# Fitting a nanobody to the sheet of SecB

The target is the preprotein translocase subunit SecB from Sphaerisporangium, possibly just one domain of it. Its site is an alanine-rich stretch of beta sheet flanked by helices.

Target sequence: MTTGKEPPGAVDALVERISDRVELQDITPVAFSAERLKPGDGVELKMALASAAATADGSLSYKFDLTGRVLDGDDESIVTFSVSMVVTYVPRDPDHEALTEDTSALKVFGEQVAWVEVYPYLREAVQAVLGRLRIHAFQLPMLRPASGLEADVTG

Starting nanobody: QVQLVESGGGLVQAGGSLRLSCAVSGRTFSDYNYGWFRQAPGKEREFVAGIESSGGSTYVADSAKGRFTISRDNAKNSVYLQMDSLKPEDTALYYCAASNWWPLSGPFRGGFFDYWGQGTQVTVSS

In silico complex, binder last:
């Protein structure tokens, strides 16, 4: 069943239109932090994602803030951490018209393109910040839509 | 840089109305997304309502839906929160905030807003 507001093909067309206008410039680490609260290797990792978009002068950027807690067998946090990254897209043709998509199109592009671009970098960054605290048992799960990242991860 | 000054708070009886104002000074008013947040004593700051820089689309938290309306006036460089049918639970310090970033996933988080006012107190008596 199609809706009168957004036919099934409209999402693909919005993503395609943006993809044809911009190219990936950079995936920029913004901030990393990790703090050991008490000793141990942990048995569970809980994470939460928040994301946002910005446009400026034809460029399109997405900020991804991933926070997490490593828990012990008593469900107490032994480590907290955060990783923040920005994915930036620039116009393919600097003489092309400025990108004028509305917020809903920017959201779809973020979920279907920018999230896919940033995910391996977030996975590496989580391993790096936890590894500095000598915690090696956890990986981010298989790639899923950004809204699904609230799931627990066990080592 | 941008500066935000809230006004219009005060004491009101339950069922009453207030209009909060946020005067915005500094660089370009129209480039920012704006939000209203509130914080009651002993509670975390929470999102109340937001308005986009382009198009003027608005968003209202479930706790305020149908009762609160956010708006902006580009000629006066001001953002407003119209609060109707006020309840004692609405008692809080109300903050205006601005960001170049529009939150996309998850609830509107204060962490995506870069500029904050000092707050204006709203007290709703029963």
């Amino acid at each position: 069943m199609t809706t009168g507001k957004e036919p099934p093909g409209a999402v693909d067309a919005l993503v395609e239109r943006i993809s044809d206008r911009v190219e990936l410039q950079d995936i920029t680490p913004v901030a990393f932090s990790a703090e050991r609260l008490k000793p141990g290797d942990g048995v569970e990792l809980k994470m939460a994602l928040a994301s946002a978009a910005a446009t400026a002068d034809g460029s399109l950027s997405y900020k991804f803030d991933l926070t997490g807690r490593v828990l012990d067998g008593d469900d107490e946090s032994i480590v907290t951490f955060s990783v923040s990254m920005v994915v930036t897209y620039v116009p393919r043709d600097p003489d092309h018209e400025a990108l004028t998509e509305d917020t809903s199109a920017l959201k779809v592009f973020g979920e279907q393109v920018a999230w896919v671009e940033v995910y391996p970098y977030l996975r590496e960054a989580v391993q790096a910040v936890l590894g500095r605290l000598r915690i090696h048992a956890f990986q981010l799960p298989m790639l899923r839509p950004a809204s699904g990242l609230e799931a627990d991860v066990t080592g | 840089q941008v500066q935000l000054v809230e006004s219009g708070g005060g004491l009101v009886q339950a069922g009453g109305s207030l209009r909060l104002s946020c005067a915005v000074s500094g660089r370009t008013f129209s480039d920012y997304n704006y939000g209203w947040f509130r914080q009651a004593p002993g509670k975390e700051r929470e999102f109340v309502a937001g308005i986009e820089s382009s198009g003027g689309s608005t968003y209202v938290a479930d706790s305020a839906k149908g009762r609160f309306t956010i708006s902006r006036d580009n000629a006066k460089n001001s953002v407003y929160l119209q609060m109707d049918s006020l309840k004692p639970e609405d008692t809080a310090l109300y903050y205006c905030a601005a960001s170049n970033w529009w939150p996309l996933s998850g609830p509107f988080r204060g962490g995506f807003f870069d500029y904050w006012g000092q707050g204006t107190q709203v007290t709703v008596s029963s």

All structures and outcomes here are computed predictions, plausible but untested by experiment. Numbering runs sequentially along each chain, without an antibody scheme.

At the start, the binder's CDR3 loop pairs its backbone with target Ser51 and Ala53, while its Trp101 and Phe112 rest on the sheet. Each variant is made from, and compared with, the best design so far, called the template.

## CDR3 along the target strand

What does W102S, which shrinks a CDR3 tryptophan to serine, do?

Result: It is predicted to boost binding greatly, and the variant becomes the template. Ser102 keeps the backbone hydrogen bond to target Ala53 but gives up packing against target Thr103. The bulky ring probably fits poorly where the backbones pair.

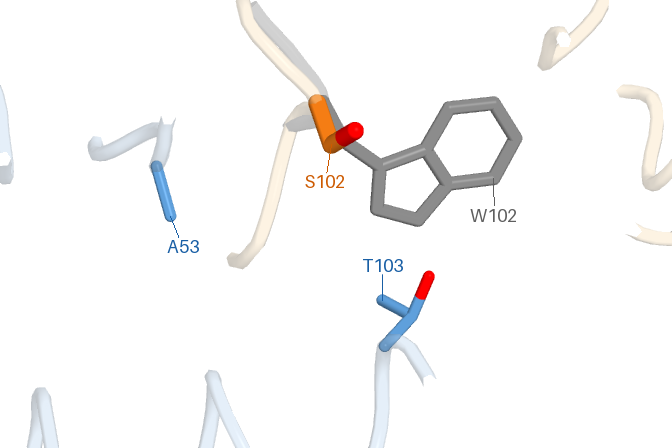
W102S beside target Ala53 and Thr103, with the old side chain gray, the new orange and the target blue. Here and below, any dashes link polar atoms that lie close in one sampled model; the text goes by what most predictions agree on, which may be fewer bonds.

How does L104T + P107E + G111S fare?

Result: The set is predicted to boost binding and is carried forward. Thr104 loses leucine's contact with target Tyr62 but adds hydrogen bonds to target Ser51 and Ala52. Ser111 gains a hydrogen bond to target Asp65, whose backbone now bonds with binder Arg109, and Glu107 touches target Ala50 as proline did. The new hydroxyls plausibly help, though no mutation can be credited alone.

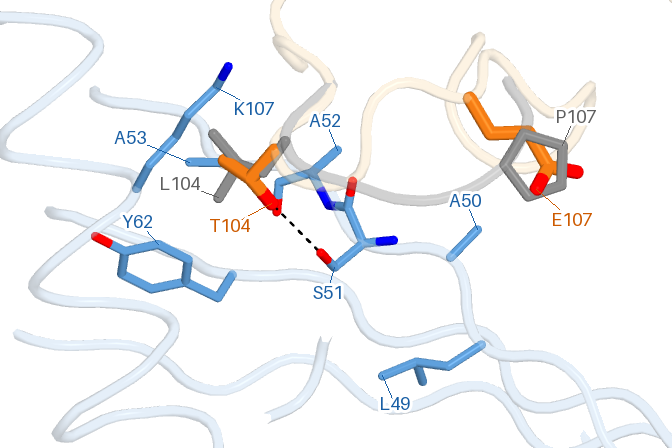
L104T and P107E with target Leu49 to Ala53, Tyr62 and Lys107.

## The face of the sheet

What follows from W101I + R109I + S111G?

Result: This variant is predicted to diminish binding sharply, and it cannot be placed reliably on the target. It removes the broad Trp101 ring, which covers target Ala52 to Ala54, Ser61 to Lys63 and Val86, along with side chains that meet target Asp65. Any of these losses could matter.

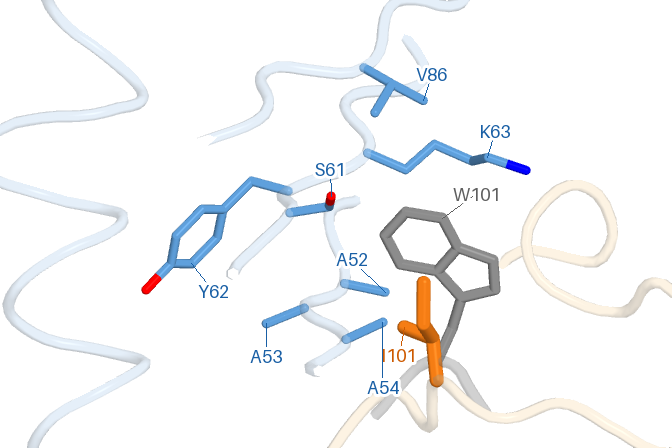
W101I laid onto the template's pose, near target Ala52, Tyr62, Lys63 and Val86.

What about S102G + S111W + F112Y?

Result: Greatly diminished binding is predicted. Gly102 keeps its backbone bond, but Trp111 trades hydrogen bonds for packing on target Lys63, Asp65 and Ser84. Tyr112 bonds to target Asp65 yet leaves target Ala50 and Ser51, and binder Arg109 loses its bond to the target backbone. The added bulk may displace the loop.

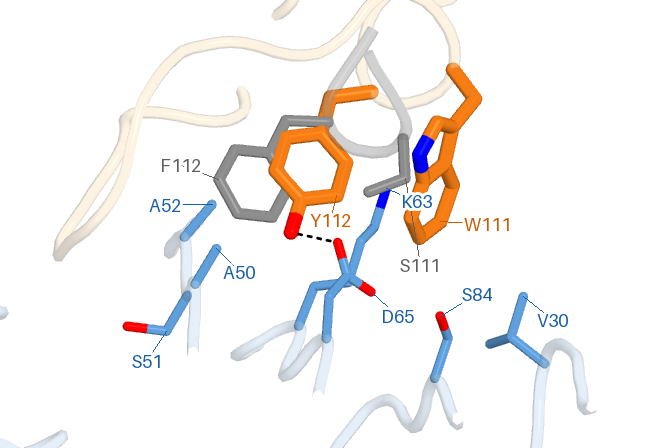
F112Y and S111W with target Ala50, Lys63, Asp65 and Ser84.

## CDR1 and the flanks of CDR3

Does N33Y, in CDR1, make a difference?

Result: It is predicted to diminish binding. Neither side chain contacts the target steadily, and hydrogen bonding between binder Ser105 and target Ser51 merely rearranges. The contacts do not explain the loss.

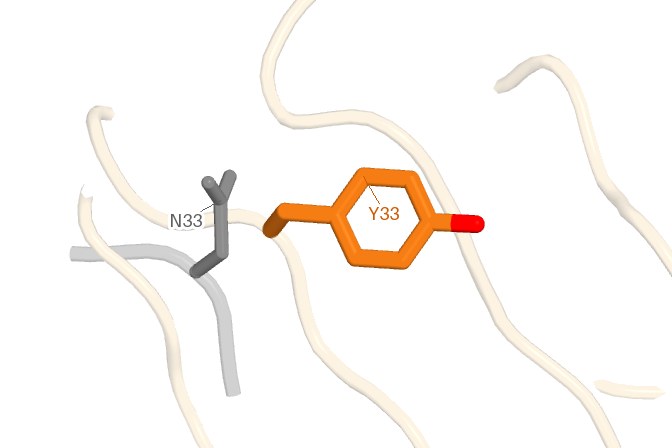
N33Y, with no target residue near enough to draw.

Back in CDR3, how does S102F + S105T + R109I compare?

Result: Together these mutations are predicted to diminish binding. Phe102 adds packing on target Ala53, Thr103 and Leu106, while Thr105 bonds further with target Ser51 and reaches target Ala146 and Ser147. Ile109, however, cannot supply arginine's hydrogen bond to the target Asp65 backbone. Extra contacts need not mean a better fit.

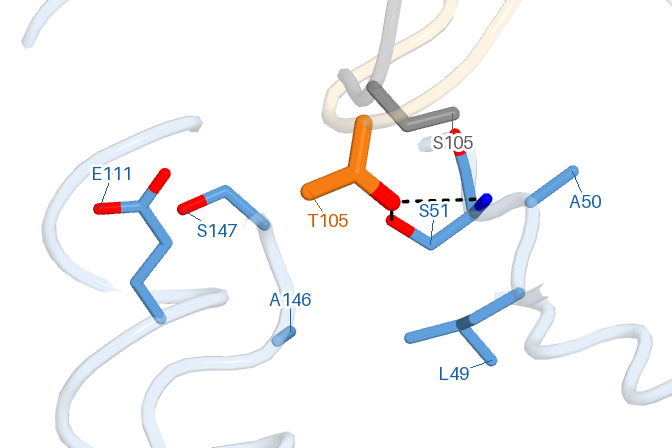
S105T with target Ser51, Ala146 and Ser147.

What happens with S102T + S111A + F112T?

Result: The prediction is diminished binding. Thr102 touches target Thr103, and binder Glu52 gains a salt bridge to target Lys107. But Ala111 loses serine's hydrogen bonds, and Thr112 replaces broad ring packing with a bond to target Lys63. The losses on the sheet may outweigh the gains.

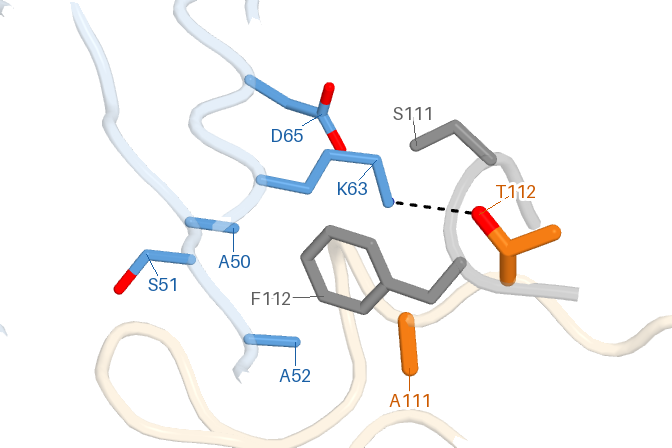
F112T and S111A with target Ala50 to Ala52, Lys63 and Asp65.

What does F112Y do alone?

Result: The added hydroxyl is predicted to diminish binding. Tyr112 bonds to the target Ser51 backbone but stops packing on target Ala50, Ser51 and Asp65, and binder Arg109 loses its bond to the target Asp65 backbone. Accommodating a polar tip probably shifts the ring from its seat.

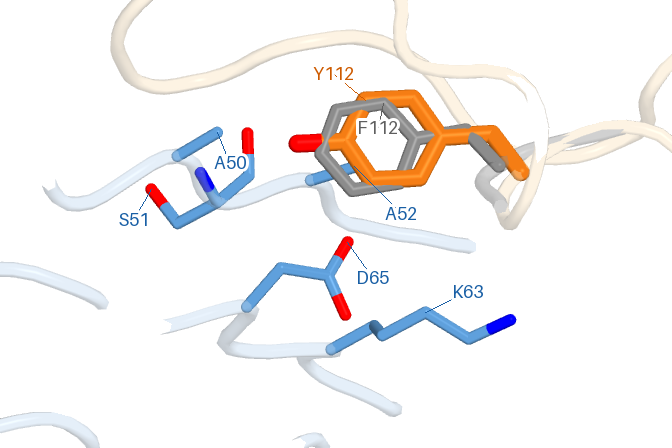
F112Y with target Ala50 to Ala52, Lys63 and Asp65.

Where does T28N + P103L + F113V, spanning CDR1 and CDR3, lead?

Result: This variant is predicted to boost binding and becomes the template. Binder positions 28 and 113 make no steady target contact before or after. Leu103 only grazes the target, much as proline did, while binder Ser105 and Glu107 lose their packing on target Ala50. These contacts leave the gain unexplained.

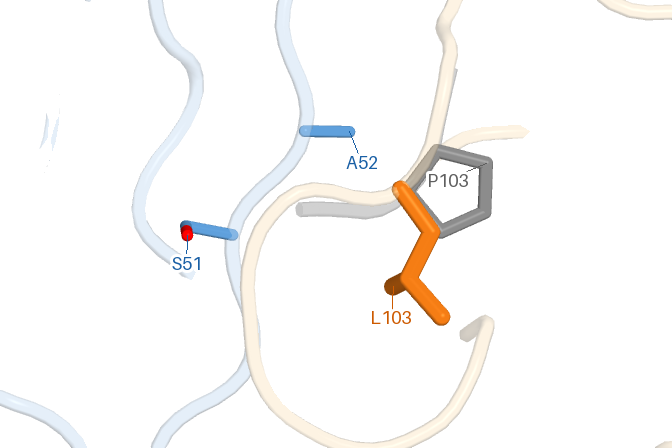
P103L beside target Ser51 and Ala52.

## Around target Ala50 and Asp65

How does S102I + R109T + F112L turn out?

Result: It is predicted to diminish binding markedly. Ile102 retains the backbone pairing. In this template, Arg109 forms a salt bridge with target Asp65 and bonds to the backbones of target Ala48 and Asp65, whereas Thr109 only hydrogen-bonds to that aspartate. Leu112 also covers less of the sheet than phenylalanine, so lost reach and charge may both contribute.

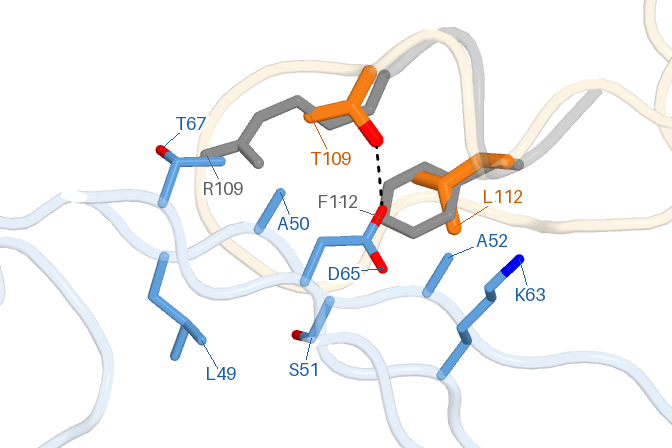
F112L and R109T with target Ala50, Ala52, Lys63 and Asp65.

And R109L by itself?

Result: This one mutation is predicted to diminish binding greatly. Leucine still packs against target Ala50 and Asp65, but the salt bridge and hydrogen bonds vanish. Arginine's value therefore seems to lie in its charged, hydrogen-donating tip.

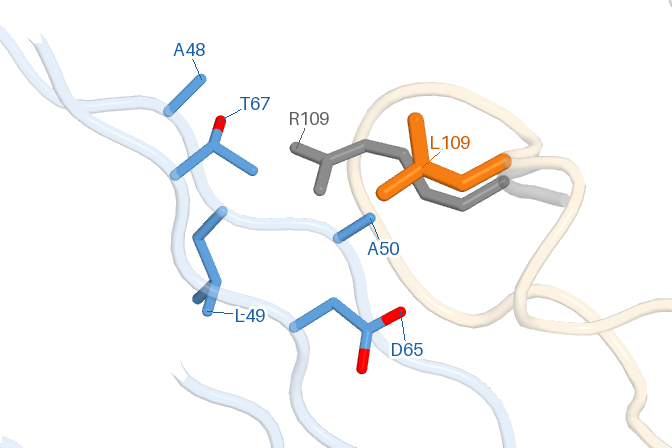
R109L with target Ala48 to Ala50, Asp65 and Thr67.

What comes of L103I + G106K + F112R?

Result: Sharply diminished binding is expected, and no dependable pose emerges. Binder Leu103 and Gly106 only brush the target in the template, whereas Phe112 lies across the sheet. Replacing that ring with a flexible charge is a plausible cause, as is crowding where glycine stood.

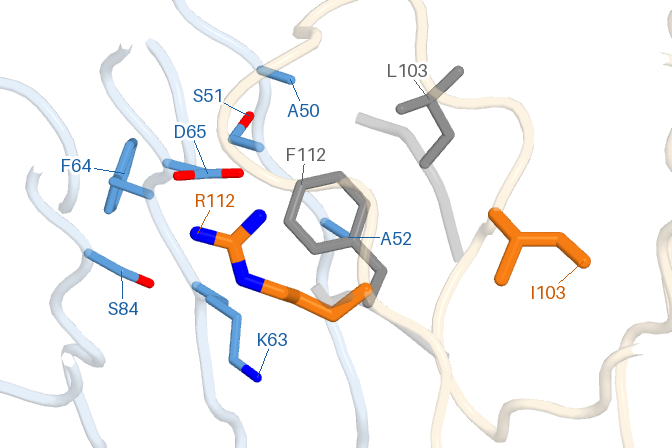
F112R and L103I laid onto the template's pose, near target Ala50 to Ala52, Lys63 and Asp65.

## The pairing at target Ser51 and Ala53

What is the effect of W101Q + S102M + T104Y?

Result: The combination is predicted to diminish binding substantially. Of tryptophan's wide footprint, Gln101 retains only target Ala52. Met102 reaches target Thr103 and Leu106, and Tyr104 reaches target Tyr62 but lacks threonine's side-chain hydrogen bonds. The new packing apparently cannot cover these losses.

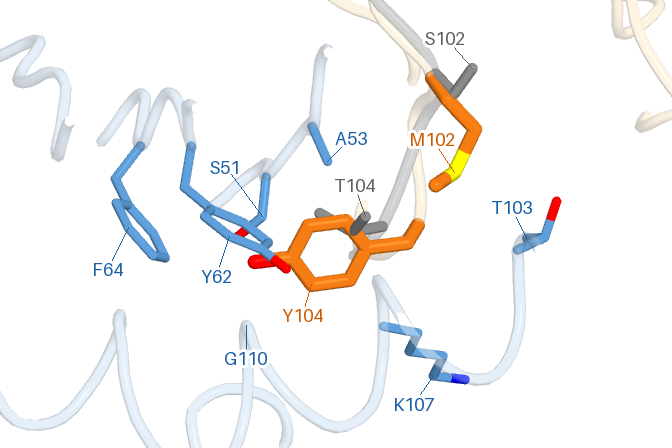
T104Y and S102M with target Ser51, Ala53, Tyr62, Thr103 and Lys107.

What if T104G removes that side chain altogether?

Result: Glycine is predicted to diminish binding. The backbone pairing with target Ser51 survives, but the hydroxyl's bonds and the packing on target Ala52 and Lys107 disappear. This suggests that the threonine side chain helps secure the pairing.

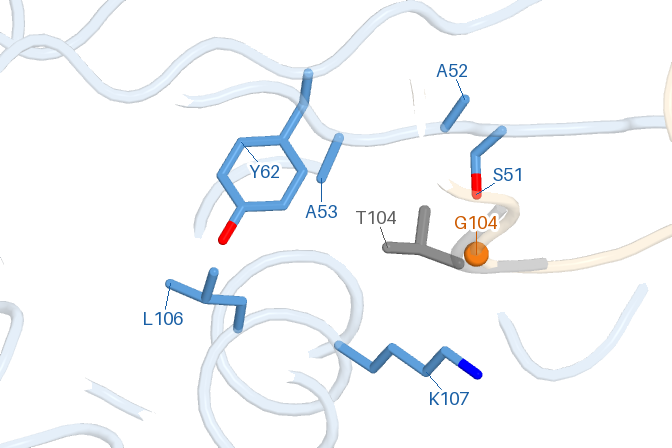
T104G with target Ser51 to Ala53 and Lys107.

How does the interface respond to T104V + S105L + R109Q?

Result: These mutations are predicted to diminish binding steeply, leaving the binder's position uncertain. Valine has threonine's shape without its hydroxyl, leucine adds bulk beside target Ser51, and glutamine cannot form a salt bridge with target Asp65. Their shares cannot be separated.

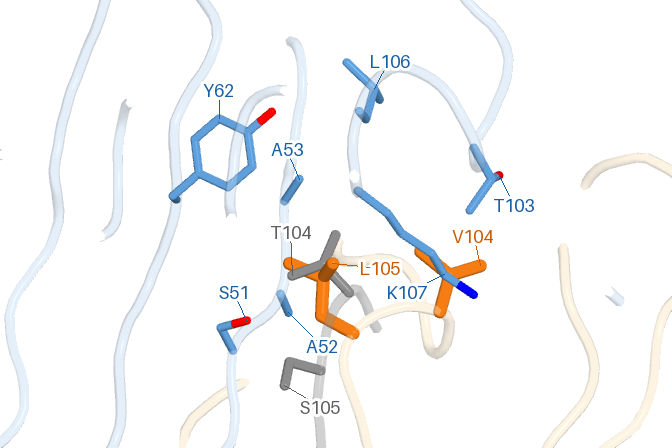
T104V and S105L laid onto the template's pose, near target Ser51 to Ala53 and Lys107.

What should we expect from S102G + T104D + G106A?

Result: Greatly diminished binding is predicted, with no trustworthy pose to inspect. Gly102 may loosen the loop, Asp104 would put a charge where threonine meets target Ser51 and Ala52, and Ala106 may restrict the backbone.

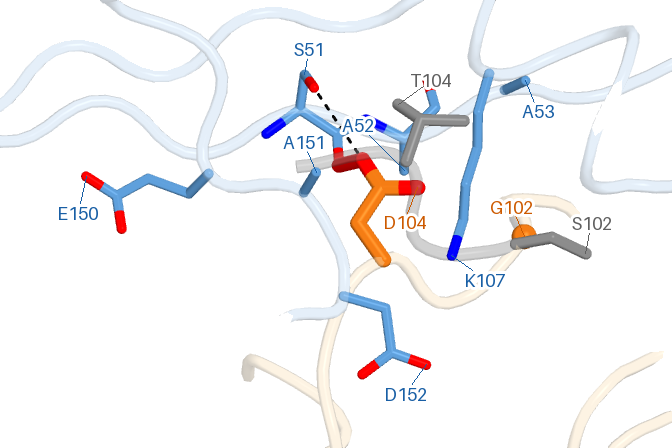
T104D and S102G laid onto the template's pose, near target Ser51 to Ala53, Lys107 and Glu150.

What does W101Q + S102M + S105I bring?

Result: It is predicted to diminish binding severely. Met102 packs on target Thr103 and Leu106, and Ile105 on target Leu49, Ser51 and Glu111. Yet Gln101 scarcely reaches the patch tryptophan covered, and binder Thr104 loses its hold on target Ala52. Contacts at the margins seem a poor exchange for those at the centre.

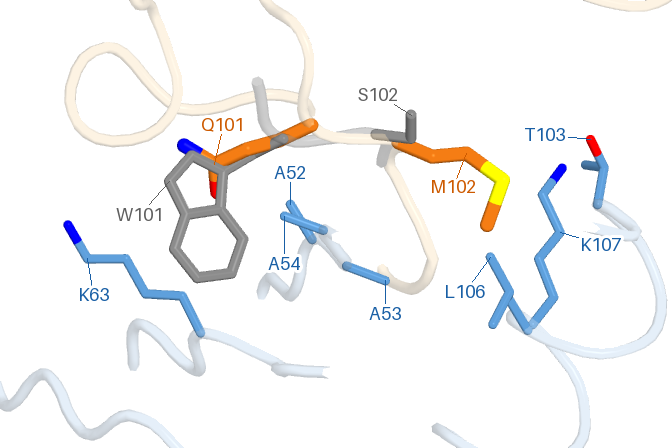
W101Q and S102M with target Ala52 to Ala54, Lys63, Thr103 and Leu106.

## The whole interface

The best design carries T28N + W102S + P103L + L104T + P107E + G111S + F113V. Together these are predicted to boost binding greatly over the start, with a confidently modelled interface.

Final nanobody: QVQLVESGGGLVQAGGSLRLSCAVSGRNFSDYNYGWFRQAPGKEREFVAGIESSGGSTYVADSAKGRFTISRDNAKNSVYLQMDSLKPEDTALYYCAASNWSLTSGEFRGSFVDYWGQGTQVTVSS

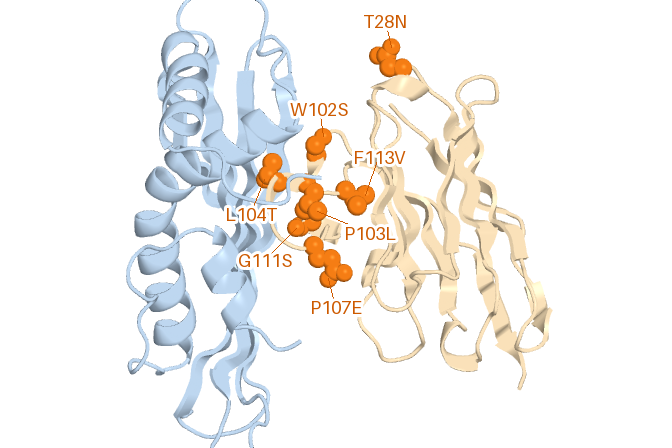
The final complex, with the target pale blue, the binder pale orange and side chains that differ from the start as orange spheres.

The predictions favor a CDR3 that pairs its backbone with target Ser51 and Ala53 through small polar residues: Ser102, Thr104 and Ser105. On the face of the sheet they favor the aromatic rings of binder Trp101 and Phe112. Around target Asp65, they favor the long, positive Arg109 and the small hydroxyl of Ser111. The evidence is clearest at binder positions 102, 104, 109 and 112, where single mutations isolate the effect, while 101, 105 and 111 change only in combinations.

In the binder, the predictions argue against tryptophan at 102, stripping the side chain from 104, removing the charge at 109, adding a hydroxyl to the ring at 112 and, less certainly, shrinking either aromatic residue. Extra packing on the flanking helices does not appear to make up for a disturbed fit on the sheet.